# Nanobody recognition of EspR: CDR loops on a helical surface

The target is the nucleoid-associated protein EspR.

Target sequence: MSTTFAARLNRLFDTVYPPGRGPHTSAEVIAALKAEGITMSAPYLSQLRSGNRTNPSGATMAALANFFRIKAAYFTDDEYYEKLDKELQWLCTMRDDGVRRIAQRAHGLPSAAQQKVLDRIDELRRAEGIDA

Starting nanobody, numbered sequentially along the chain: QVQLVESGGGLVQPRGSLRLSCAASGFTVDSNPISWYRQAPGKEREMVSTIFPLLGLTNYSDSVKGRFTISRDNAKNTVYLHMNSLKPEDTAVYYCNAPSVKGNPWGQGTQVTVSS

The structures and the rankings below all come from a computer model's scoring of each interface, not from laboratory measurement.

## CDR1 and the far end of CDR2

Step 1 combined two mutations, I34M in CDR1 and L57K in CDR2. The pair ranked better than the starting design in silico, so both were carried forward into the new parent. Neither I34 nor L57 had a steady contact with the target. M34 gained none, while K57 came just close enough to touch the target's V16. That light contact is a thin explanation for the improvement, and because the mutations were made together, neither can be given the credit.

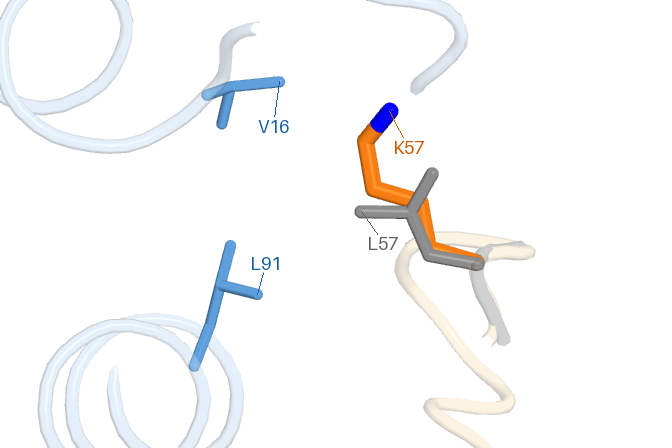
L57K in CDR2, with the old side chain in gray, the new one in orange and the target's V16 and L91 in blue. Here and below, any dashes link polar atoms that lie close in one sampled model; the text goes by what most predictions agree on, which may be fewer bonds.

## The middle of CDR2

Step 2 introduced F52Y and L54P into CDR2. Predicted affinity decreased sharply, and the parent was kept. In the parent, the binder's F52 lay against the target's E87, W90 and L91. Its neighbor L54 nestled among K83, L84 and E87, and the L54 backbone also hydrogen-bonded to E87. The model could not place the variant reliably, so its new contacts cannot be read. One plausible reason is that proline, smaller and more rigid than leucine, filled the site at 54 poorly, but the added hydroxyl of Y52 may have contributed too.

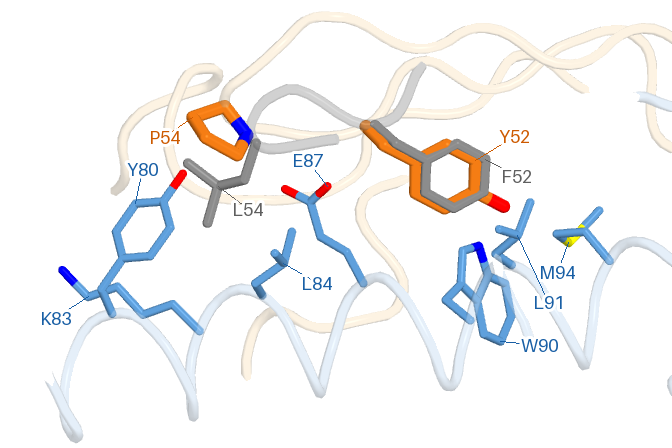
F52Y and L54P laid onto the earlier design's pose, near the target's L84, E87, W90 and M94.

Step 3 changed three CDR2 positions: T50S, F52H and L55V. The variant ranked far worse than the parent, which stayed in place. Before the change, T50 made slight contact with the target's W90 and M94, and F52 covered E87, W90 and L91. L55 sat against L84, E87 and L88, with its backbone hydrogen-bonded to E87. None of these contacts could be traced in the variant, whose predicted placement was unreliable. Histidine is more polar than phenylalanine and valine is smaller than leucine, so a loss of nonpolar contact is a reasonable inference, though the step does not separate the three mutations.

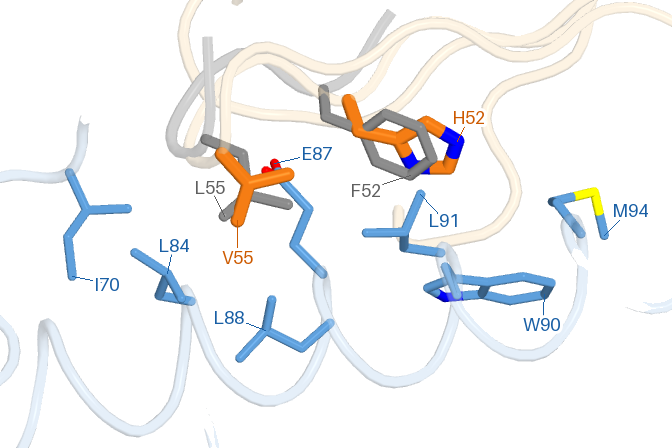
F52H and L55V in CDR2, near the target's L84, E87, L88 and W90.

Step 4 joined P33K in CDR1 to L54F and K57W in CDR2. It underperformed the parent by a wide margin in silico and was dropped. The parent's P33 rested against the target's E87, L54 held its place among K83, L84 and E87, and K57 grazed V16. The model offered no dependable arrangement for the replacements. Phenylalanine is nonpolar like leucine but bulkier, so the space around position 54 may not have accommodated it. The two accompanying mutations leave that unproven.

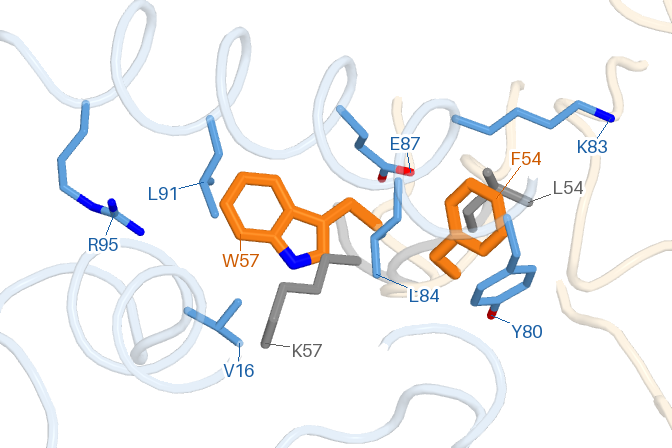
L54F and K57W in CDR2, near the target's V16, K83, L84 and E87.

Step 5 paired F52I with L55K, both in CDR2. Predicted affinity fell steeply, and the parent remained unchanged. F52 had been lying across the target's E87, W90 and L91, while L55 contacted L84, E87 and L88 and made its backbone hydrogen bond to E87. Again the variant had no trustworthy pose from which to read replacement contacts. The likelier problem is K55, which would bring a positive charge to a spot where leucine had met the nonpolar L84 and L88. Isoleucine at 52 was not tested separately.

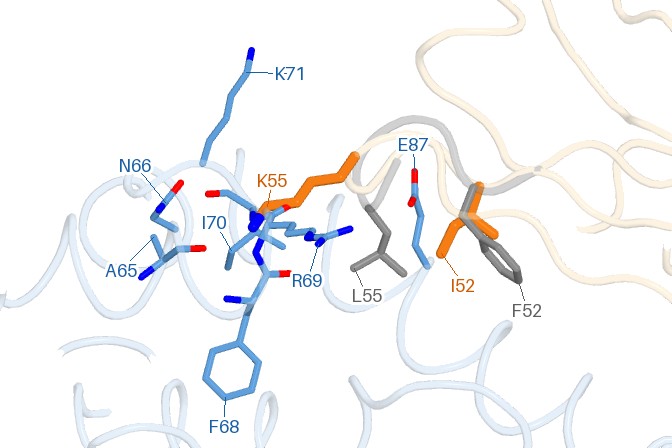
F52I and L55K laid onto the earlier design's pose, near the target's F68, R69, I70 and E87.

## CDR3, position 100

Step 6 made a single mutation, S100V in CDR3. It outperformed the parent in silico and became the new parent. S100 had no steady contact with the target, whereas V100 settled against K86 and W90. Elsewhere, the unchanged T50 now made a firmer contact with the target's M94. Valine's nonpolar side chain probably suits the broad aromatic surface of W90 better than serine's small polar one.

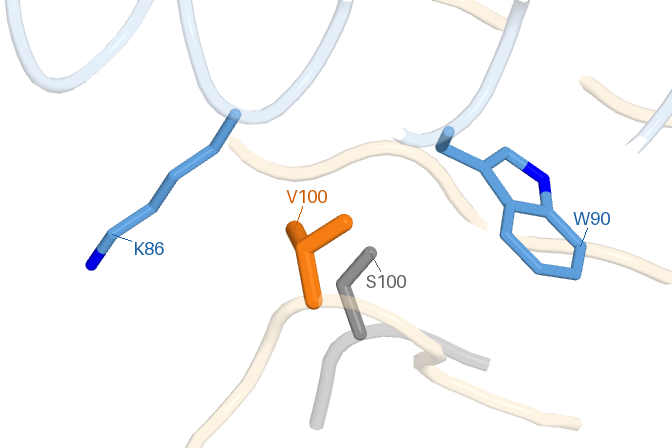
S100V in CDR3, near the target's K86 and W90.

Step 7 took the same position to glycine, V100G. The variant ranked worse than the parent and was not carried forward. V100's contacts with the target's K86 and W90 disappeared, and G100 made no steady contact of its own. Glycine has no side chain to cover those residues, which fits the drop.

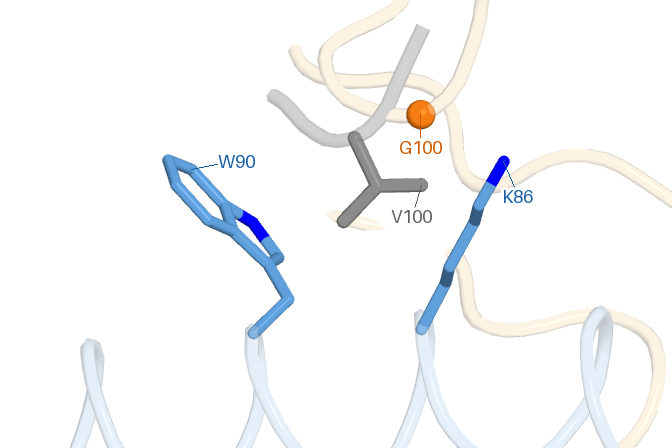
V100G in CDR3, near the target's K86 and W90.

## CDR1 and CDR2 together

Step 8 combined V29I in CDR1 with T50S and N59H in CDR2. Predicted affinity increased, and all three mutations entered the new parent. Position 29 had no steady target contact before or after. Positions 50 and 59 both touched the target's M94 with either residue. The visible gain lay in the framework, where the binder's unchanged E44 formed a salt bridge with the target's R101. This attraction between opposite charges may have helped, but the contacts do not show which mutation brought it about.

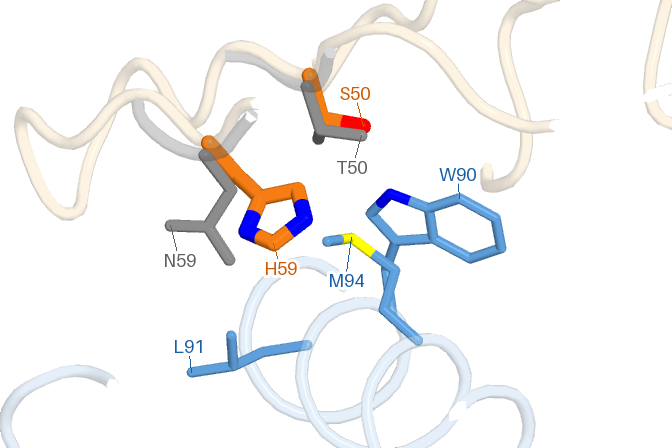
T50S and N59H in CDR2, near the target's W90, L91 and M94.

Step 9 combined S31G in CDR1 with S50T and F52P in CDR2. The result ranked far worse in silico, and the parent was retained. The parent's S31 made only marginal contact with K83 and E87, and S50 rested on M94. F52 had the widest reach of the three, touching E87, W90, L91 and M94. The variant's placement was too uncertain to yield contacts. Replacing the large aromatic ring of F52 with compact proline probably cost much of that coverage, although the other two mutations prevent a firm assignment.

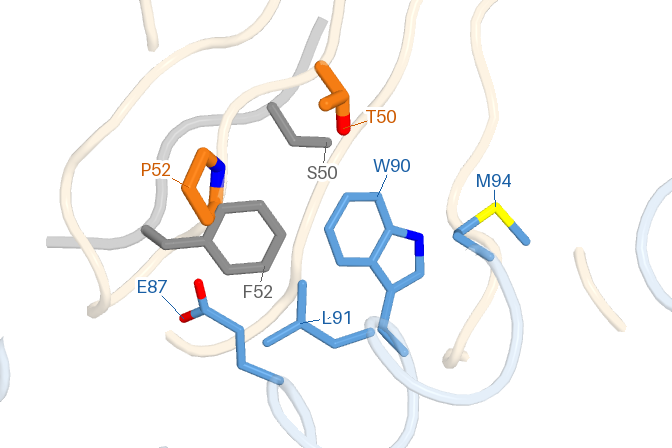
S50T and F52P in CDR2, near the target's E87, W90, L91 and M94.

## Positions 50, 52, 54 and 55, with their neighbors

Step 10 tested L54E in CDR2 by itself. It ranked far below the parent. L54 had packed among Y80, K83, L84 and E87. E54 kept contact with K83 and E87, kept the backbone hydrogen bond to E87, and added a hydrogen bond to Y80, but it no longer packed against L84. L55 gained contact with E87, while S50 lost M94. The new negative charge sat close to the target's own E87, and their repulsion is a likely reason for the decline.

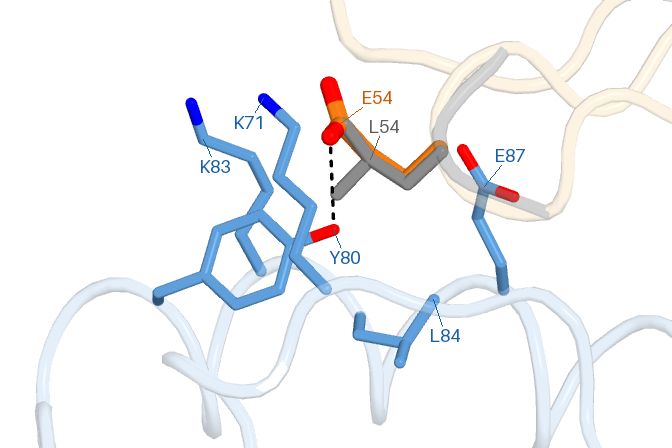
L54E in CDR2, near the target's Y80, K83, L84 and E87.

Step 11 brought together L54Q and L55M in CDR2 and V100E in CDR3. It underperformed the parent heavily in silico. The parent's L54 contacted Y80, K83, L84 and E87, and L55 lay on L84 and L88. Both also made backbone hydrogen bonds to E87, while V100 covered K86 and W90. No reliable interface emerged for the variant. Polar glutamine may have been a poor substitute for leucine among these residues, but with three mutations present the cause stays open.

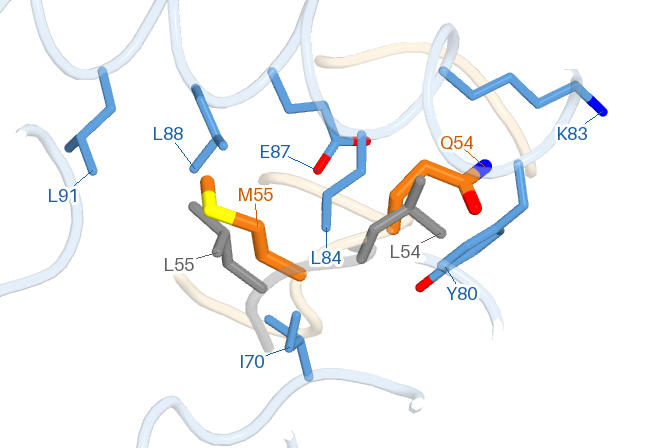
L54Q and L55M in CDR2, near the target's Y80, L84, E87 and L88.

Step 12 made one mutation, F52L. Its ranking was essentially level with the parent's, so the parent was kept. L52 retained contact with W90, L91 and M94 but gave up E87. In the same model, the binder's M47 reached W90, and S50 hydrogen-bonded to W90. Leucine is also large and nonpolar, which may explain why it could stand in for phenylalanine here.

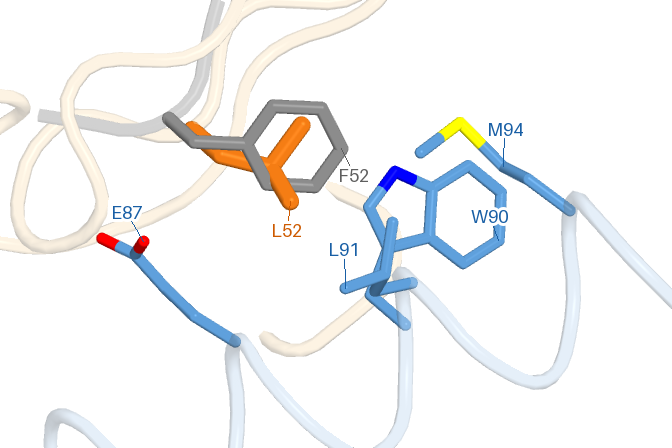
F52L in CDR2, near the target's E87, W90, L91 and M94.

Step 13 paired S50R in CDR2 with V100P in CDR3. Predicted affinity decreased greatly. R50 touched both W90 and M94, where S50 had touched only M94, and P100 kept W90 but lost K86. S31 gained a hydrogen bond to K83, and L55 gained contact with E87. Against that, P33 lost W90, M47 lost M94, and the salt bridge from E44 to R101 was gone. Arginine's much greater size may have pushed neighboring contacts out of place, though V100P could share the blame.

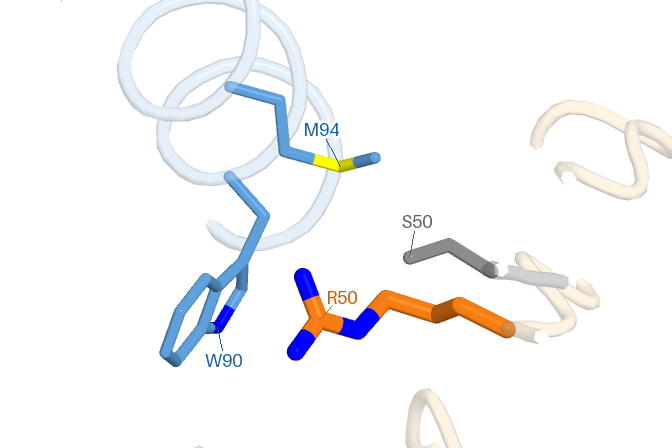
S50R in CDR2, near the target's W90 and M94.

Step 14 combined L55I in CDR2 with V100I in CDR3. The variant ranked worse than the parent. I55 kept L84, L88 and the backbone hydrogen bond to E87, and even added L91. I100, however, contacted only K86, without W90, and S50 lost M94. Isoleucine is as nonpolar as leucine but differently shaped, so fit may matter here as well as greasiness. Which position mattered more is unresolved.

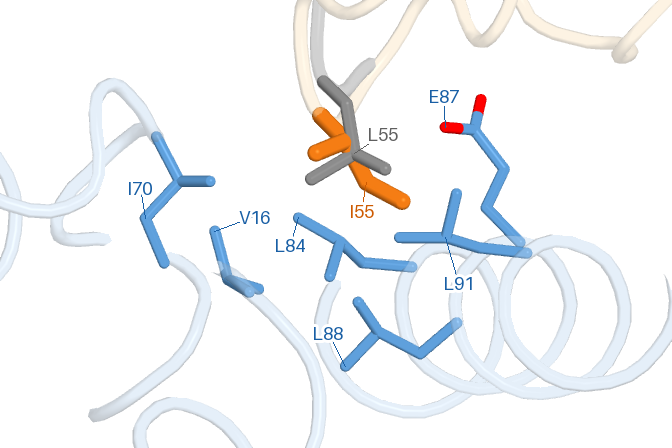
L55I in CDR2, near the target's I70, L84, L88 and L91.

Step 15 changed adjacent CDR2 residues, L54V and L55P. In silico, the pair fell far short of the parent. The two leucines had together covered Y80, K83, L84, E87 and L88, each with a backbone hydrogen bond to E87. The model gave no confident account of what replaced them. Valine and proline are both smaller than leucine, so reduced coverage is a fair inference, but not one that separates the two mutations.

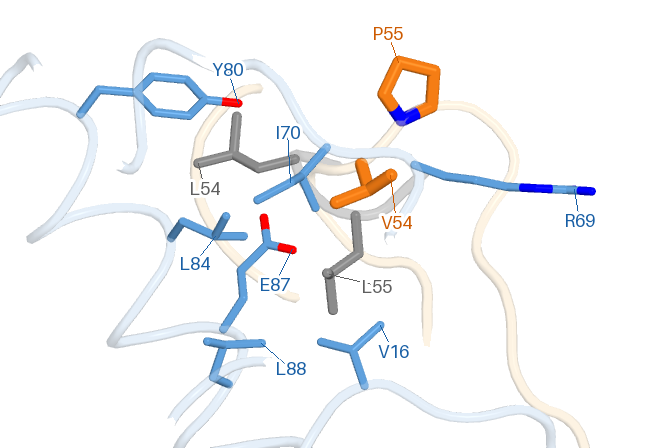
L54V and L55P laid onto the earlier design's pose, near the target's Y80, L84, E87 and L88.

Step 16 isolated position 55 with L55T. Predicted affinity dropped severely. T55 kept its backbone hydrogen bond to E87 and added one from its side chain, yet lost the packing on L84 and L88. K57 gained contact with L91, and H59 hydrogen-bonded to the backbone of M94. P33 lost W90, S50 lost M94, and the E44 salt bridge to R101 vanished. The smaller, more polar threonine probably could not replace leucine's nonpolar contact, even with an extra hydrogen bond.

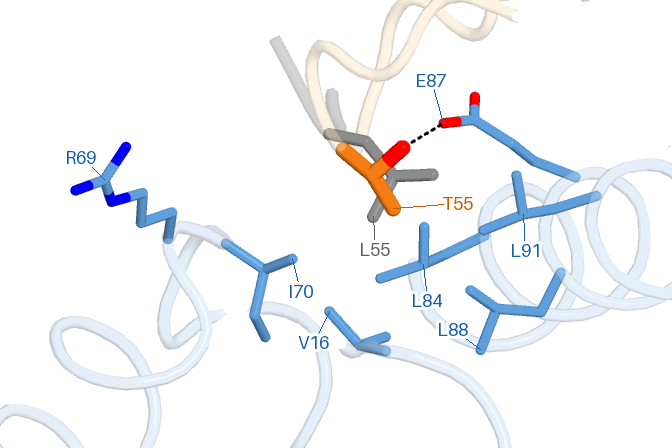
L55T in CDR2, near the target's L84, E87, L88 and L91.

## CDR1, position 33

Step 17 made the single mutation P33F. It ranked far worse than the parent. F33 still lay against E87 and W90, just as P33 had, and L55 gained contact with E87. Meanwhile S50 and F52 both lost M94, and E44 lost its salt bridge to R101. The bulkier phenylalanine may have disturbed these neighbors, since its own contacts do not account for the decline.

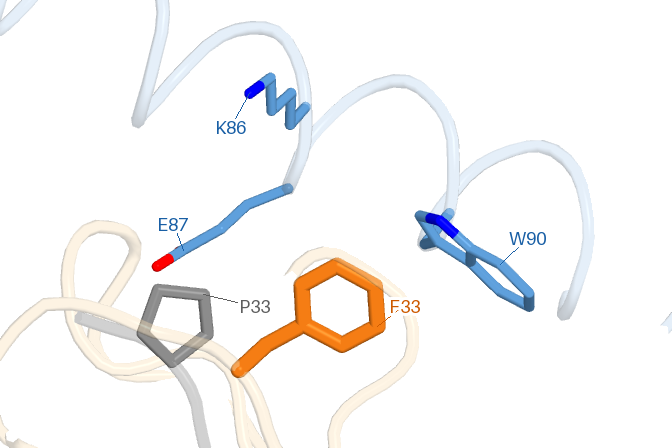
P33F in CDR1, near the target's K86, E87 and W90.

## The best design

The parent from step 8 remained the overall best, ranking far better in silico than the starting nanobody. It carries V29I, I34M, T50S, L57K, N59H and S100V, and the model has moderate confidence in its interface.

Best design: QVQLVESGGGLVQPRGSLRLSCAASGFTIDSNPMSWYRQAPGKEREMVSSIFPLLGKTHYSDSVKGRFTISRDNAKNTVYLHMNSLKPEDTAVYYCNAPVVKGNPWGQGTQVTVSS

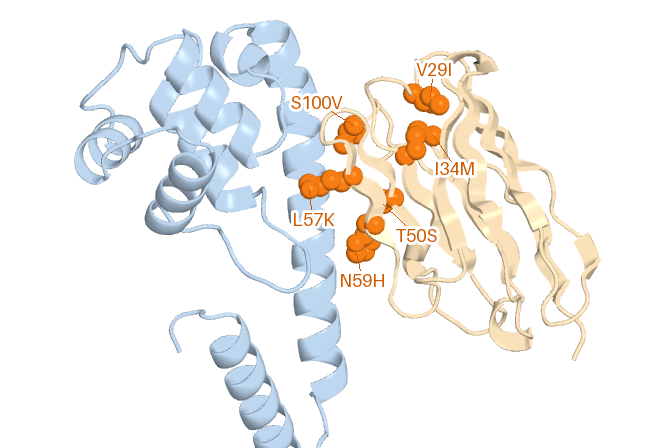
The whole complex, with the target in pale blue, the binder in pale orange and the side chains that differ from the start as orange spheres.

## What this surface of EspR wants from a binder

The predictions favor a nonpolar CDR2 centered on L54 and L55. Leucine outranked every replacement tried at either site. The single mutations L54E and L55T give the clearest evidence, while the other substitutions came in combinations. Near the target's E87, a negative charge at 54 is best avoided, and hydrogen bonds at 54 or 55 did not make up for lost nonpolar packing.

Position 52 favors a large nonpolar side chain over W90 and L91: phenylalanine and leucine ranked alike. Tyrosine, histidine, isoleucine and proline appeared only in poorly ranked combinations, so their separate effects are unknown. At position 100, valine is favored over both serine and glycine, consistent with nonpolar cover for W90.

Position 33 favors compact proline over phenylalanine. Position 50 is compatible with small serine or threonine, while arginine there remains doubtful because it was tested only alongside V100P. The E44 salt bridge to R101 is worth preserving, though its own contribution was never isolated. Likewise, I29, M34, K57 and H59 belong to the best design, but their separate values remain unknown.